# Designing an antibody Fv against a bacterial DUF3173 family protein

Target, a DUF3173 family protein: MYKQIINKDDLVKLGYSDYMAKEIIRLSRLYMLQCGHRYYESRKVSTVPVIAISEILGFELKIKED

Starting Fv, numbered sequentially along each chain: VH: QVQLKQSGAELVRPGASVKLSCKASGYTFTSKFINWLKKRPGQGLEWIARIDPGKGKAYYNENFKDKATLTAEKSSSNVYMQLSSLTSEDSAVYFCARLLFIVDDGLGVSLDVWGTGTTVTVSS VL: DIVMTQSQKFMSTSGGDRVSITCKTSQNDDNYRAWFQQKPGQSPKLLIYSTSNRYTGVSDRFTGSGSGTEFIFTISYAQSEDLADYFCHQIYDRHYTFGAGTKLELK

The predicted pose of the binder on its target:
Amino acid sequence: MYKQIINKDDLVKLGYSDYMAKEIIRLSRLYMLQCGHRYYESRKVSTVPVIAISEILGFELKIKED
Amino acid sequence: QVQLKQSGAELVRPGASVKLSCKASGYTFTSKFINWLKKRPGQGLEWIARIDPGKGKAYYNENFKDKATLTAEKSSSNVYMQLSSLTSEDSAVYFCARLLFIVDDGLGVSLDVWGTGTTVTVSS
Amino acid sequence: DIVMTQSQKFMSTSGGDRVSITCKTSQNDDNYRAWFQQKPGQSPKLLIYSTSNRYTGVSDRFTGSGSGTEFIFTISYAQSEDLADYFCHQIYDRHYTFGAGTKLELK
Repeated sequence: MYKQIINKDDLVKLGYSDYMAKEIIRLSRLYMLQCGHRYYESRKVSTVPVIAISEILGFELKIKED
Repeated sequence: QVQLKQSGAELVRPGASVKLSCKASGYTFTSKFINWLKKRPGQGLEWIARIDPGKGKAYYNENFKDKATLTAEKSSSNVYMQLSSLTSEDSAVYFCARLLFIVDDGLGVSLDVWGTGTTVTVSS
Repeated sequence: DIVMTQSQKFMSTSGGDRVSITCKTSQNDDNYRAWFQQKPGQSPKLLIYSTSNRYTGVSDRFTGSGSGTEFIFTISYAQSEDLADYFCHQIYDRHYTFGAGTKLELK
């Protein structure tokens, strides 16, 4: 199964730097807000849907579950 | 080559409605949000609303929810904004602009491509 | 709401000088901040995104900087083609806010 919800550490494991992983999560949270999901207004939310990451990066991201 | 082409100037009477158009070209129309913004002299731009052209779903600034209605027409790659119950406060230049998530030398997000604006004049 | 203030409505240049425009926000949030140029009769053009990143094709004469509630747009040496309106903008969650603009004029 592929992960549907992604955190910073998942991205670091894929080879992104800590800075880039953090920025990807911030951008993905912002994407969800543009889609009207006000849940992401909370700065405590540290995970985002994989589909949001795929939309901002421009390719389909697939991360296997452990 | 990415372009947003806006409809021409409008001269309208108080109480009327007007429908402005924004035609996108040079990219996949359904892949990016389109925003509408209002500019009056001496003031900063005001964000009105954005639309997901793929889903046809729009999201509004609370201050404009009773003023503006956004629609999208996929077949023509057009976004429309209807302004209702016009008053002199609605006299402005209205822009459409594309929201882009940028993955280049640095990550970001901004309004990267804008239309040239449509002037609406509400005469009394 | 977040308010963005450009206290300078007008700036003058005699050409070749360094011009700096300041934008202040009502909240201390480092969000996606941008600078735009708009010439008469033209659409706004994105120059700087994420505070300091130049958009594709933008001259390295244009720089952005700042942190906290203050960020700055700088033209390292102003040219006649730079005569335009410059406005700041930011995206903070669902909020899109804009400065009122600063018009760069010939002295």

All structures and binding changes here are computed predictions, unconfirmed by measurement.

## Serine in place of VH Arg50, glutamate in place of VH Leu99, glutamine in place of VL Asn31

Problem: VH Arg50 hydrogen-bonds to target Gln34, and VH Leu99 packs against it. VL Asn31 grazes target Arg26 and Arg43. Would you expect these mutations to destabilise the complex?

Solution: Yes, it is predicted to be far less stable than the starting design, which remains the running best. No reliable pose emerges. Disrupting the contacts around target Gln34 may be responsible, though no mutation is isolated.

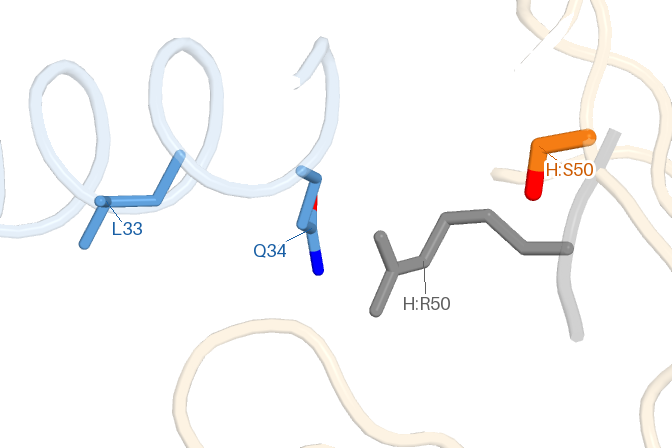
Serine (orange) in place of VH Arg50 (gray), with target Leu33 and Gln34 (blue). Dashes in these pictures mark polar contacts in a single prediction; the text goes by what most predictions agree on, which may be fewer bonds.

## Tyrosine in place of VH Phe33, glycine in place of VL Tyr92

Problem: VH Phe33 rests against target Tyr31, Gln34 and Cys35, and VL Tyr92 against target Arg43. Is this pair bad news for binding?

Solution: Yes, predicted binding suffers. VH Tyr33 gains a hydrogen bond to the target's Gln34 backbone but leaves Tyr31. VL Gly92 has no side chain to cover target Arg43, and neighbouring contacts loosen. The lost packing may outweigh the new bond.

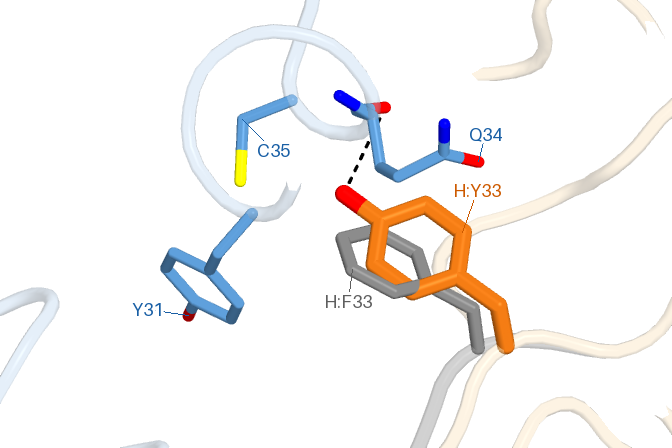
Tyrosine in place of VH Phe33, with target Tyr31, Gln34 and Cys35.

## Aspartate in place of VH Leu99, asparagine in place of VL Asp93

Problem: VH Leu99 touches target Gln34, while VL Asp93 forms salt bridges with target Arg29 and Arg43. Does this design bind less or more avidly than the running best?

Solution: Far less avidly, by prediction, and its pose is uncertain. Asparagine lacks the charge for those salt bridges, while aspartate puts charge at a greasy contact. Either could be costly.

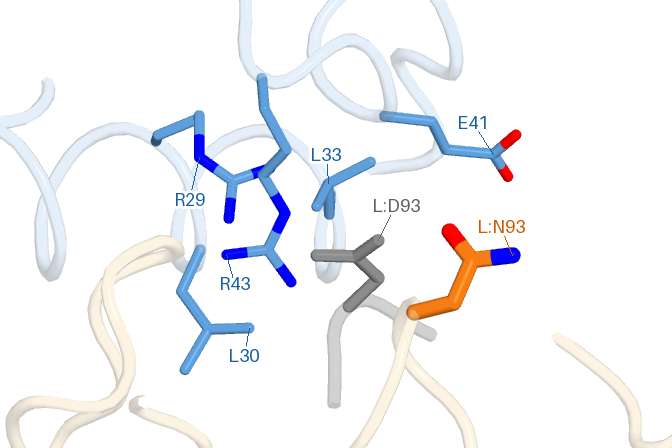
Asparagine in place of VL Asp93, overlaid on the earlier pose, with target Arg29, Leu30, Leu33, Glu41 and Arg43.

## Glutamine in place of VH Phe101

Problem: VH Phe101, in CDR-H3, lies against the target's helical residues Leu27, Tyr31 and Ile56. Would you expect glutamine to destabilise the complex?

Solution: Yes, the complex is likely destabilised, and the binder cannot be placed with confidence. A polar amide probably suits this hydrophobic patch poorly.

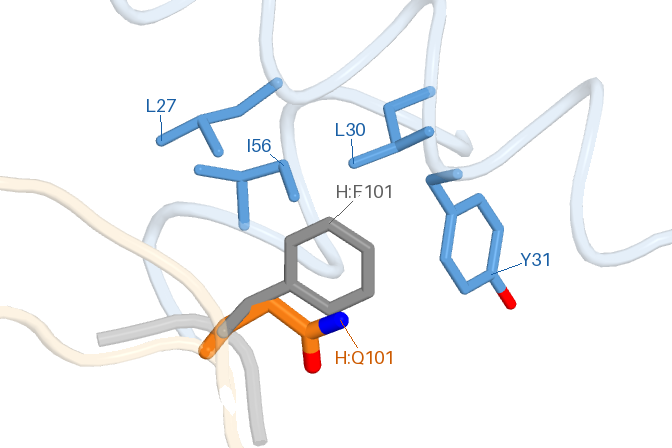
Glutamine in place of VH Phe101, with target Leu27, Leu30, Tyr31 and Ile56.

## Methionine in place of VH Phe101, glycine in place of VL Asn31

Problem: VH Phe101 covers that same patch, and VL Asn31 only brushes target Arg26 and Arg43. Do these mutations spell trouble for binding?

Solution: No, predicted binding rises sharply, making this the running best. VH Met101 keeps the hydrophobic contacts, and VL Tyr32 gains a hydrogen bond to the target's Leu27 backbone. VL Gly31 hardly meets the target but may help its loop settle. The credit cannot be divided.

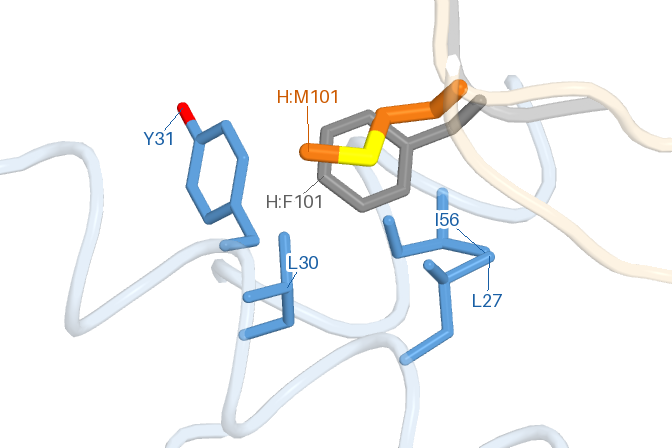
Methionine in place of VH Phe101, with target Leu27, Leu30, Tyr31 and Ile56.

## Phenylalanine in place of VH Met101, tyrosine in place of VH Gly106, threonine in place of VL Arg94

Problem: VH Met101 touches target Leu27, Tyr31 and Ile56, while VH Gly106 makes no lasting contact. VL Arg94 pairs with target Glu41 but sits against the like-charged Arg38. Is binding less or more avid?

Solution: More avid, as modelled, so these mutations join VL Gly31 in the running best. VH Phe101 covers the same patch, VH Tyr106 makes no stable contact, and VL Thr94 packs against target Leu33. VL Tyr32 trades its bond to the target's Leu27 backbone for bonds to Glu23 and Arg26. Relief of charge repulsion may contribute.

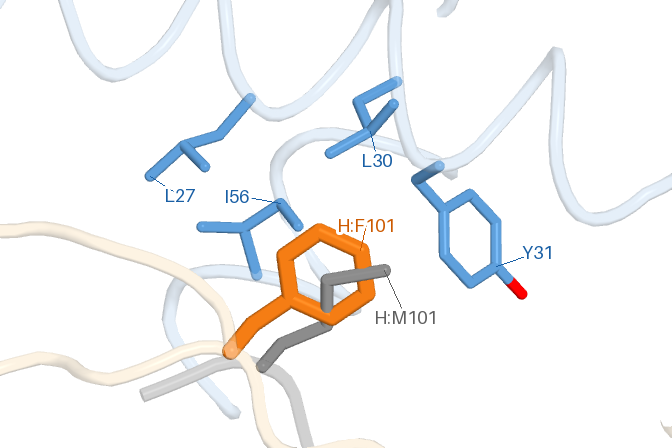
Phenylalanine in place of VH Met101, with target Leu27, Leu30, Tyr31 and Ile56.

## Isoleucine in place of VH Val103, serine in place of VL Tyr92

Problem: VH Val103 touches target Ile56, and VL Tyr92 leans on target Arg43. Would you expect this pair to destabilise the complex?

Solution: Yes, the predicted loss is large. VH Ile103 additionally reaches target Leu57, but VL Ser92 loses contact, and VL Asp30 and Asp93 lose their salt bridges to target Arg43. The missing ring is a suspect, though not isolated here.

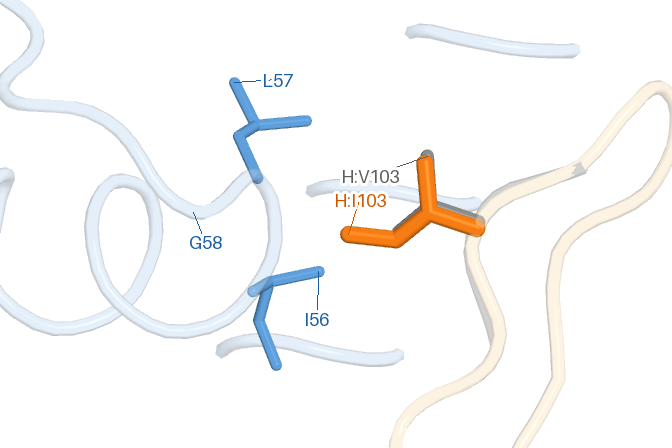
Isoleucine in place of VH Val103, with target Ile56, Leu57 and Gly58.

## Valine in place of VH Phe101, tyrosine in place of VL Gly31

Problem: VH Phe101 spans target Leu27, Tyr31 and Ile56, and VL Gly31 skims target Arg26. Is this bad news for binding?

Solution: Yes, predicted binding suffers badly. VH Val101 reaches only target Ile56, which VH Val103 no longer touches. Valine seems too short for the patch, although VL Tyr31, adding bulk without new contacts, may share the blame.

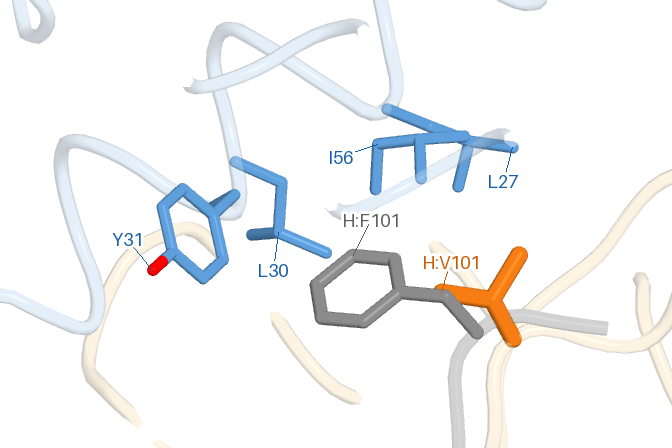
Valine in place of VH Phe101, with target Leu27, Leu30, Tyr31 and Ile56.

## Glycine in place of VH Asp104

Problem: VH Asp104, in CDR-H3, has no persistent target contact. Does this design bind less or more avidly?

Solution: About equally avidly, by prediction, so the running best stands. Glycine also stays clear of the target, and although VH Val103 slips off target Ile56, the aspartate appears dispensable.

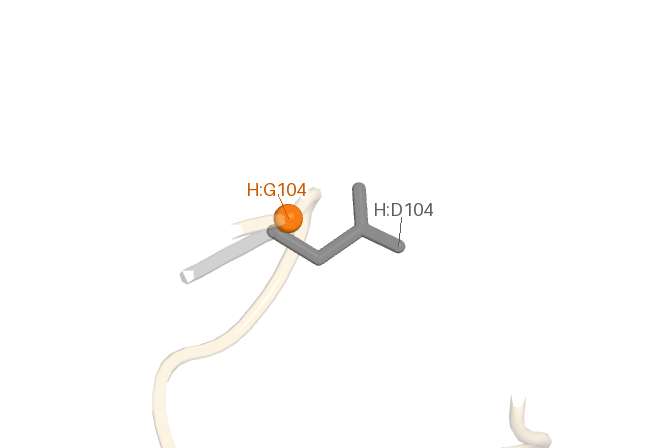
Glycine in place of VH Asp104, with no target residue close enough to draw.

## Histidine in place of VL Asp30, leucine in place of VL Ile91 and of VL Tyr96

Problem: VL Asp30 bonds to target Arg26 through its backbone and to Arg43 by a salt bridge. VL Ile91 touches target Leu30, and VL Tyr96 hydrogen-bonds to target Gln34. Would you expect a destabilised complex?

Solution: Yes, it is likely far less stable, with no dependable pose. Histidine gives up the negative charge and leucine cannot replace tyrosine's hydrogen bond, but their individual costs are unknown.

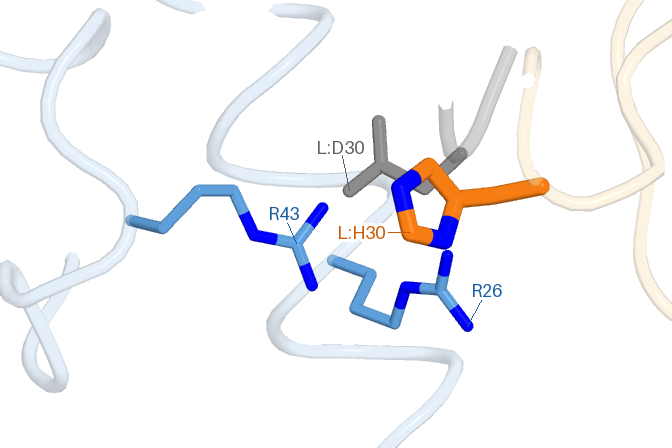
Histidine in place of VL Asp30, with target Arg26 and Arg43.

## Serine in place of VL Tyr92

Problem: VL Tyr92, in CDR-L3, packs against Arg43 in a target loop. Is serine alone bad news for binding?

Solution: Yes, predicted binding falls steeply. Serine makes no lasting contact, VL Asp30 loses its salt bridge to target Arg43, and VH Val109 leaves target Leu30. The ring probably holds the arginine in position, and its loss could account for the earlier design with this mutation.

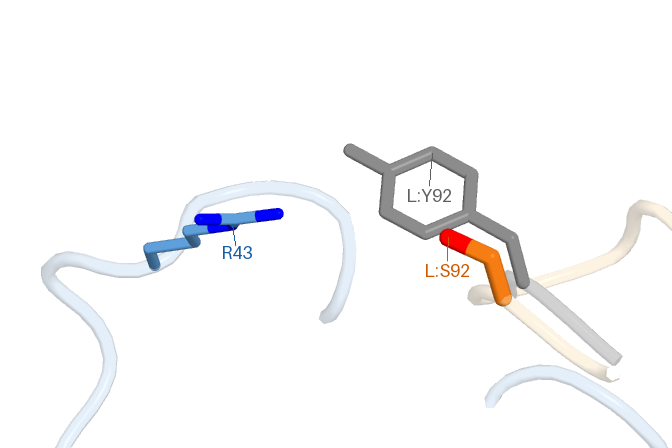
Serine in place of VL Tyr92, with target Arg43.

## Histidine in place of VH Tyr106, lysine in place of VH Leu107

Problem: VH Tyr106 has no stable contact, while VH Leu107 nestles against target Met20, Glu23, Ile24 and Leu27. Is this design less or more avid?

Solution: Far less avid, as computed. VH His106 also makes no stable contact, and VH Lys107 merely grazes target Met20, Leu27, Ile56 and Leu57. A charge on this mostly hydrophobic surface is the likelier cause.

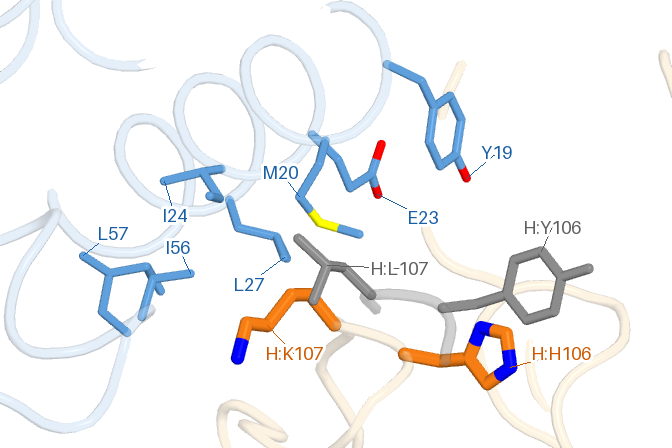
Lysine in place of VH Leu107 and histidine in place of VH Tyr106, with target Tyr19, Met20, Glu23, Ile24, Leu27, Ile56 and Leu57.

## Tyrosine in place of VH Phe101

Problem: VH Phe101 sits on target Leu27, Tyr31 and Ile56. Would you expect an added hydroxyl to destabilise the complex?

Solution: No, stability likely stays about the same, and the running best keeps phenylalanine. Tyrosine preserves the packing, although VH Phe33 loses target Tyr31. Hydrophobic reach seems to be what counts.

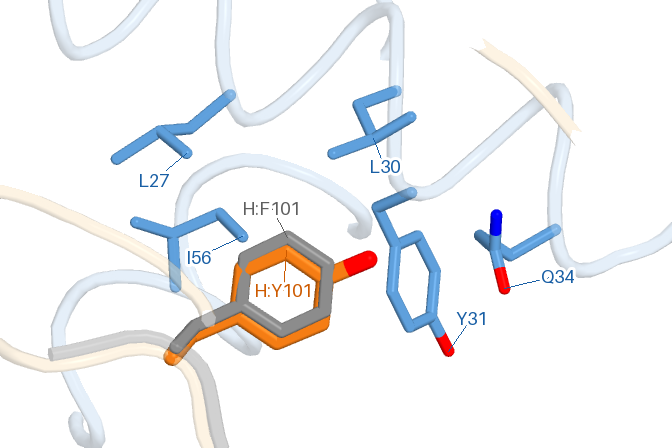
Tyrosine in place of VH Phe101, with target Leu27, Leu30, Tyr31, Gln34 and Ile56.

## Histidine in place of VH Asp52

Problem: VH Asp52, in CDR-H2, makes no consistent target contact. Does histidine spell trouble for binding?

Solution: No, predicted binding rises, and this becomes the running best. VH His52 lightly touches target Tyr31, while VH Phe33 moves off it. These contacts hardly explain the gain, though removing a charge near the interface may help.

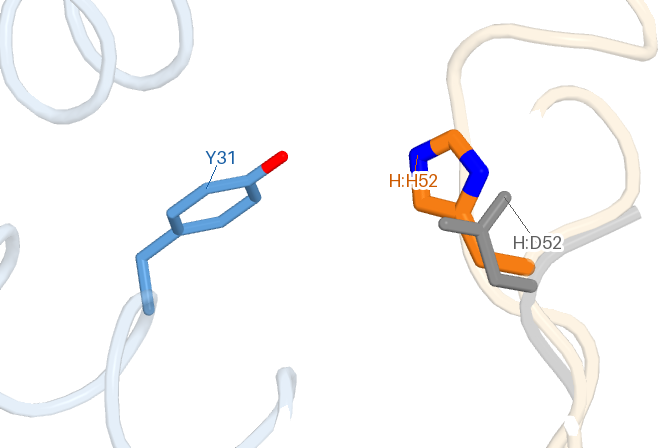
Histidine in place of VH Asp52, with target Tyr31.

## Aspartate in place of VH Tyr59, valine in place of VL Thr94

Problem: VH Tyr59 covers target Cys35 and Gly36 and hydrogen-bonds to the Cys35 backbone. VL Thr94 touches target Leu33. Is binding less or more avid?

Solution: Much less avid, by prediction. VL Val94 keeps target Leu33 and adds Gln34, but VH Asp59 only brushes Gln34, and VH Arg50 and Leu99 lose contacts with it. Uncovering the end of this target helix probably costs most.

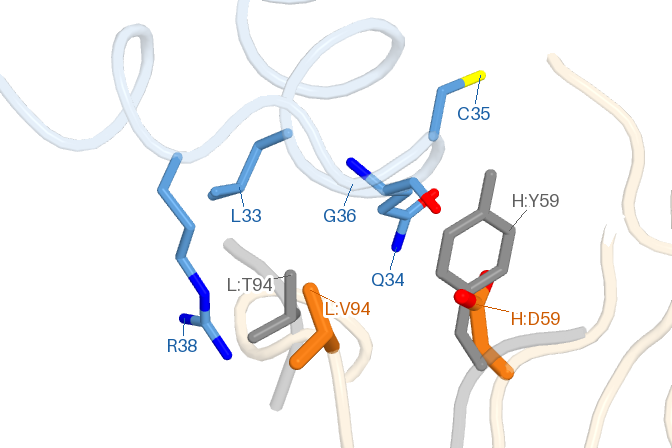
Aspartate in place of VH Tyr59 and valine in place of VL Thr94, with target Leu33, Gln34, Cys35, Gly36 and Arg38.

## Phenylalanine in place of VL Tyr92

Problem: VL Tyr92 now both packs against target Arg43 and hydrogen-bonds to it. Would you expect phenylalanine to destabilise the complex?

Solution: No, stability likely changes little, and the running best keeps tyrosine. The packing survives without the hydrogen bond, suggesting that the ring matters more than the hydroxyl.

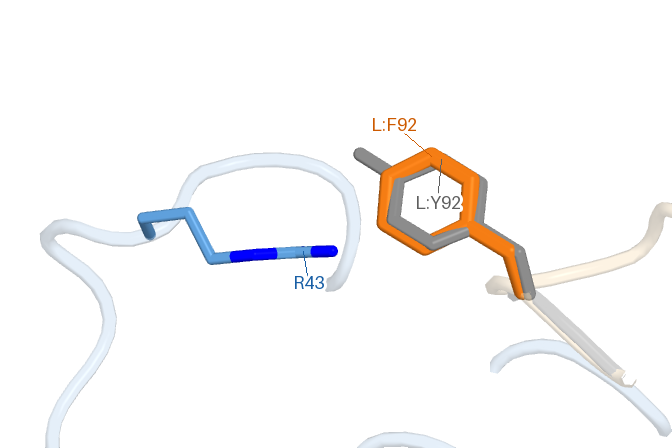
Phenylalanine in place of VL Tyr92, with target Arg43.

## What the predictions favor

The overall best design carries VH His52, VH Tyr106, VL Gly31 and VL Thr94, and is predicted to bind far better than the start.

Final Fv: VH: QVQLKQSGAELVRPGASVKLSCKASGYTFTSKFINWLKKRPGQGLEWIARIHPGKGKAYYNENFKDKATLTAEKSSSNVYMQLSSLTSEDSAVYFCARLLFIVDDYLGVSLDVWGTGTTVTVSS VL: DIVMTQSQKFMSTSGGDRVSITCKTSQNDDGYRAWFQQKPGQSPKLLIYSTSNRYTGVSDRFTGSGSGTEFIFTISYAQSEDLADYFCHQIYDTHYTFGAGTKLELK

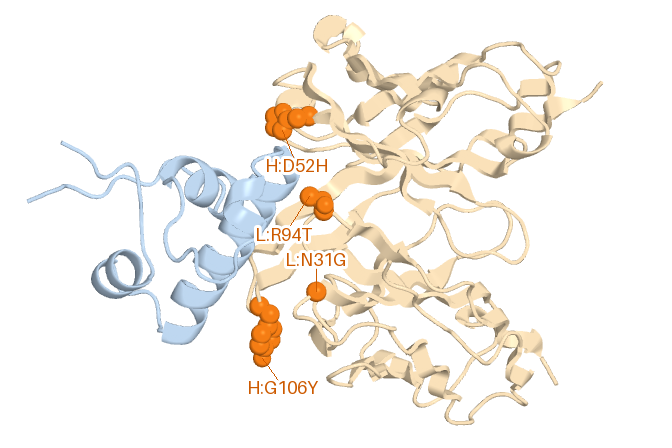
The final complex, with the target pale blue, the binder pale orange and changed side chains as orange spheres.

The predictions favor hydrophobic cover for the target's helices: an aromatic ring or methionine at VH 101, and leucine at VH 107. Around target Gln34 and Cys35, they favor keeping VH Arg50, Leu99 and Tyr59 and VL Tyr96. The target's arginines suit the acidic VL Asp30 and Asp93, an aromatic ring at VL 92 and hydrogen bonding from VL Tyr32. Several of these preferences rest on combined mutations.

The modelled results argue against short or strongly polar side chains at VH 101, charges at VH 99 or 107, and losing the ring at VH 59 or VL 92.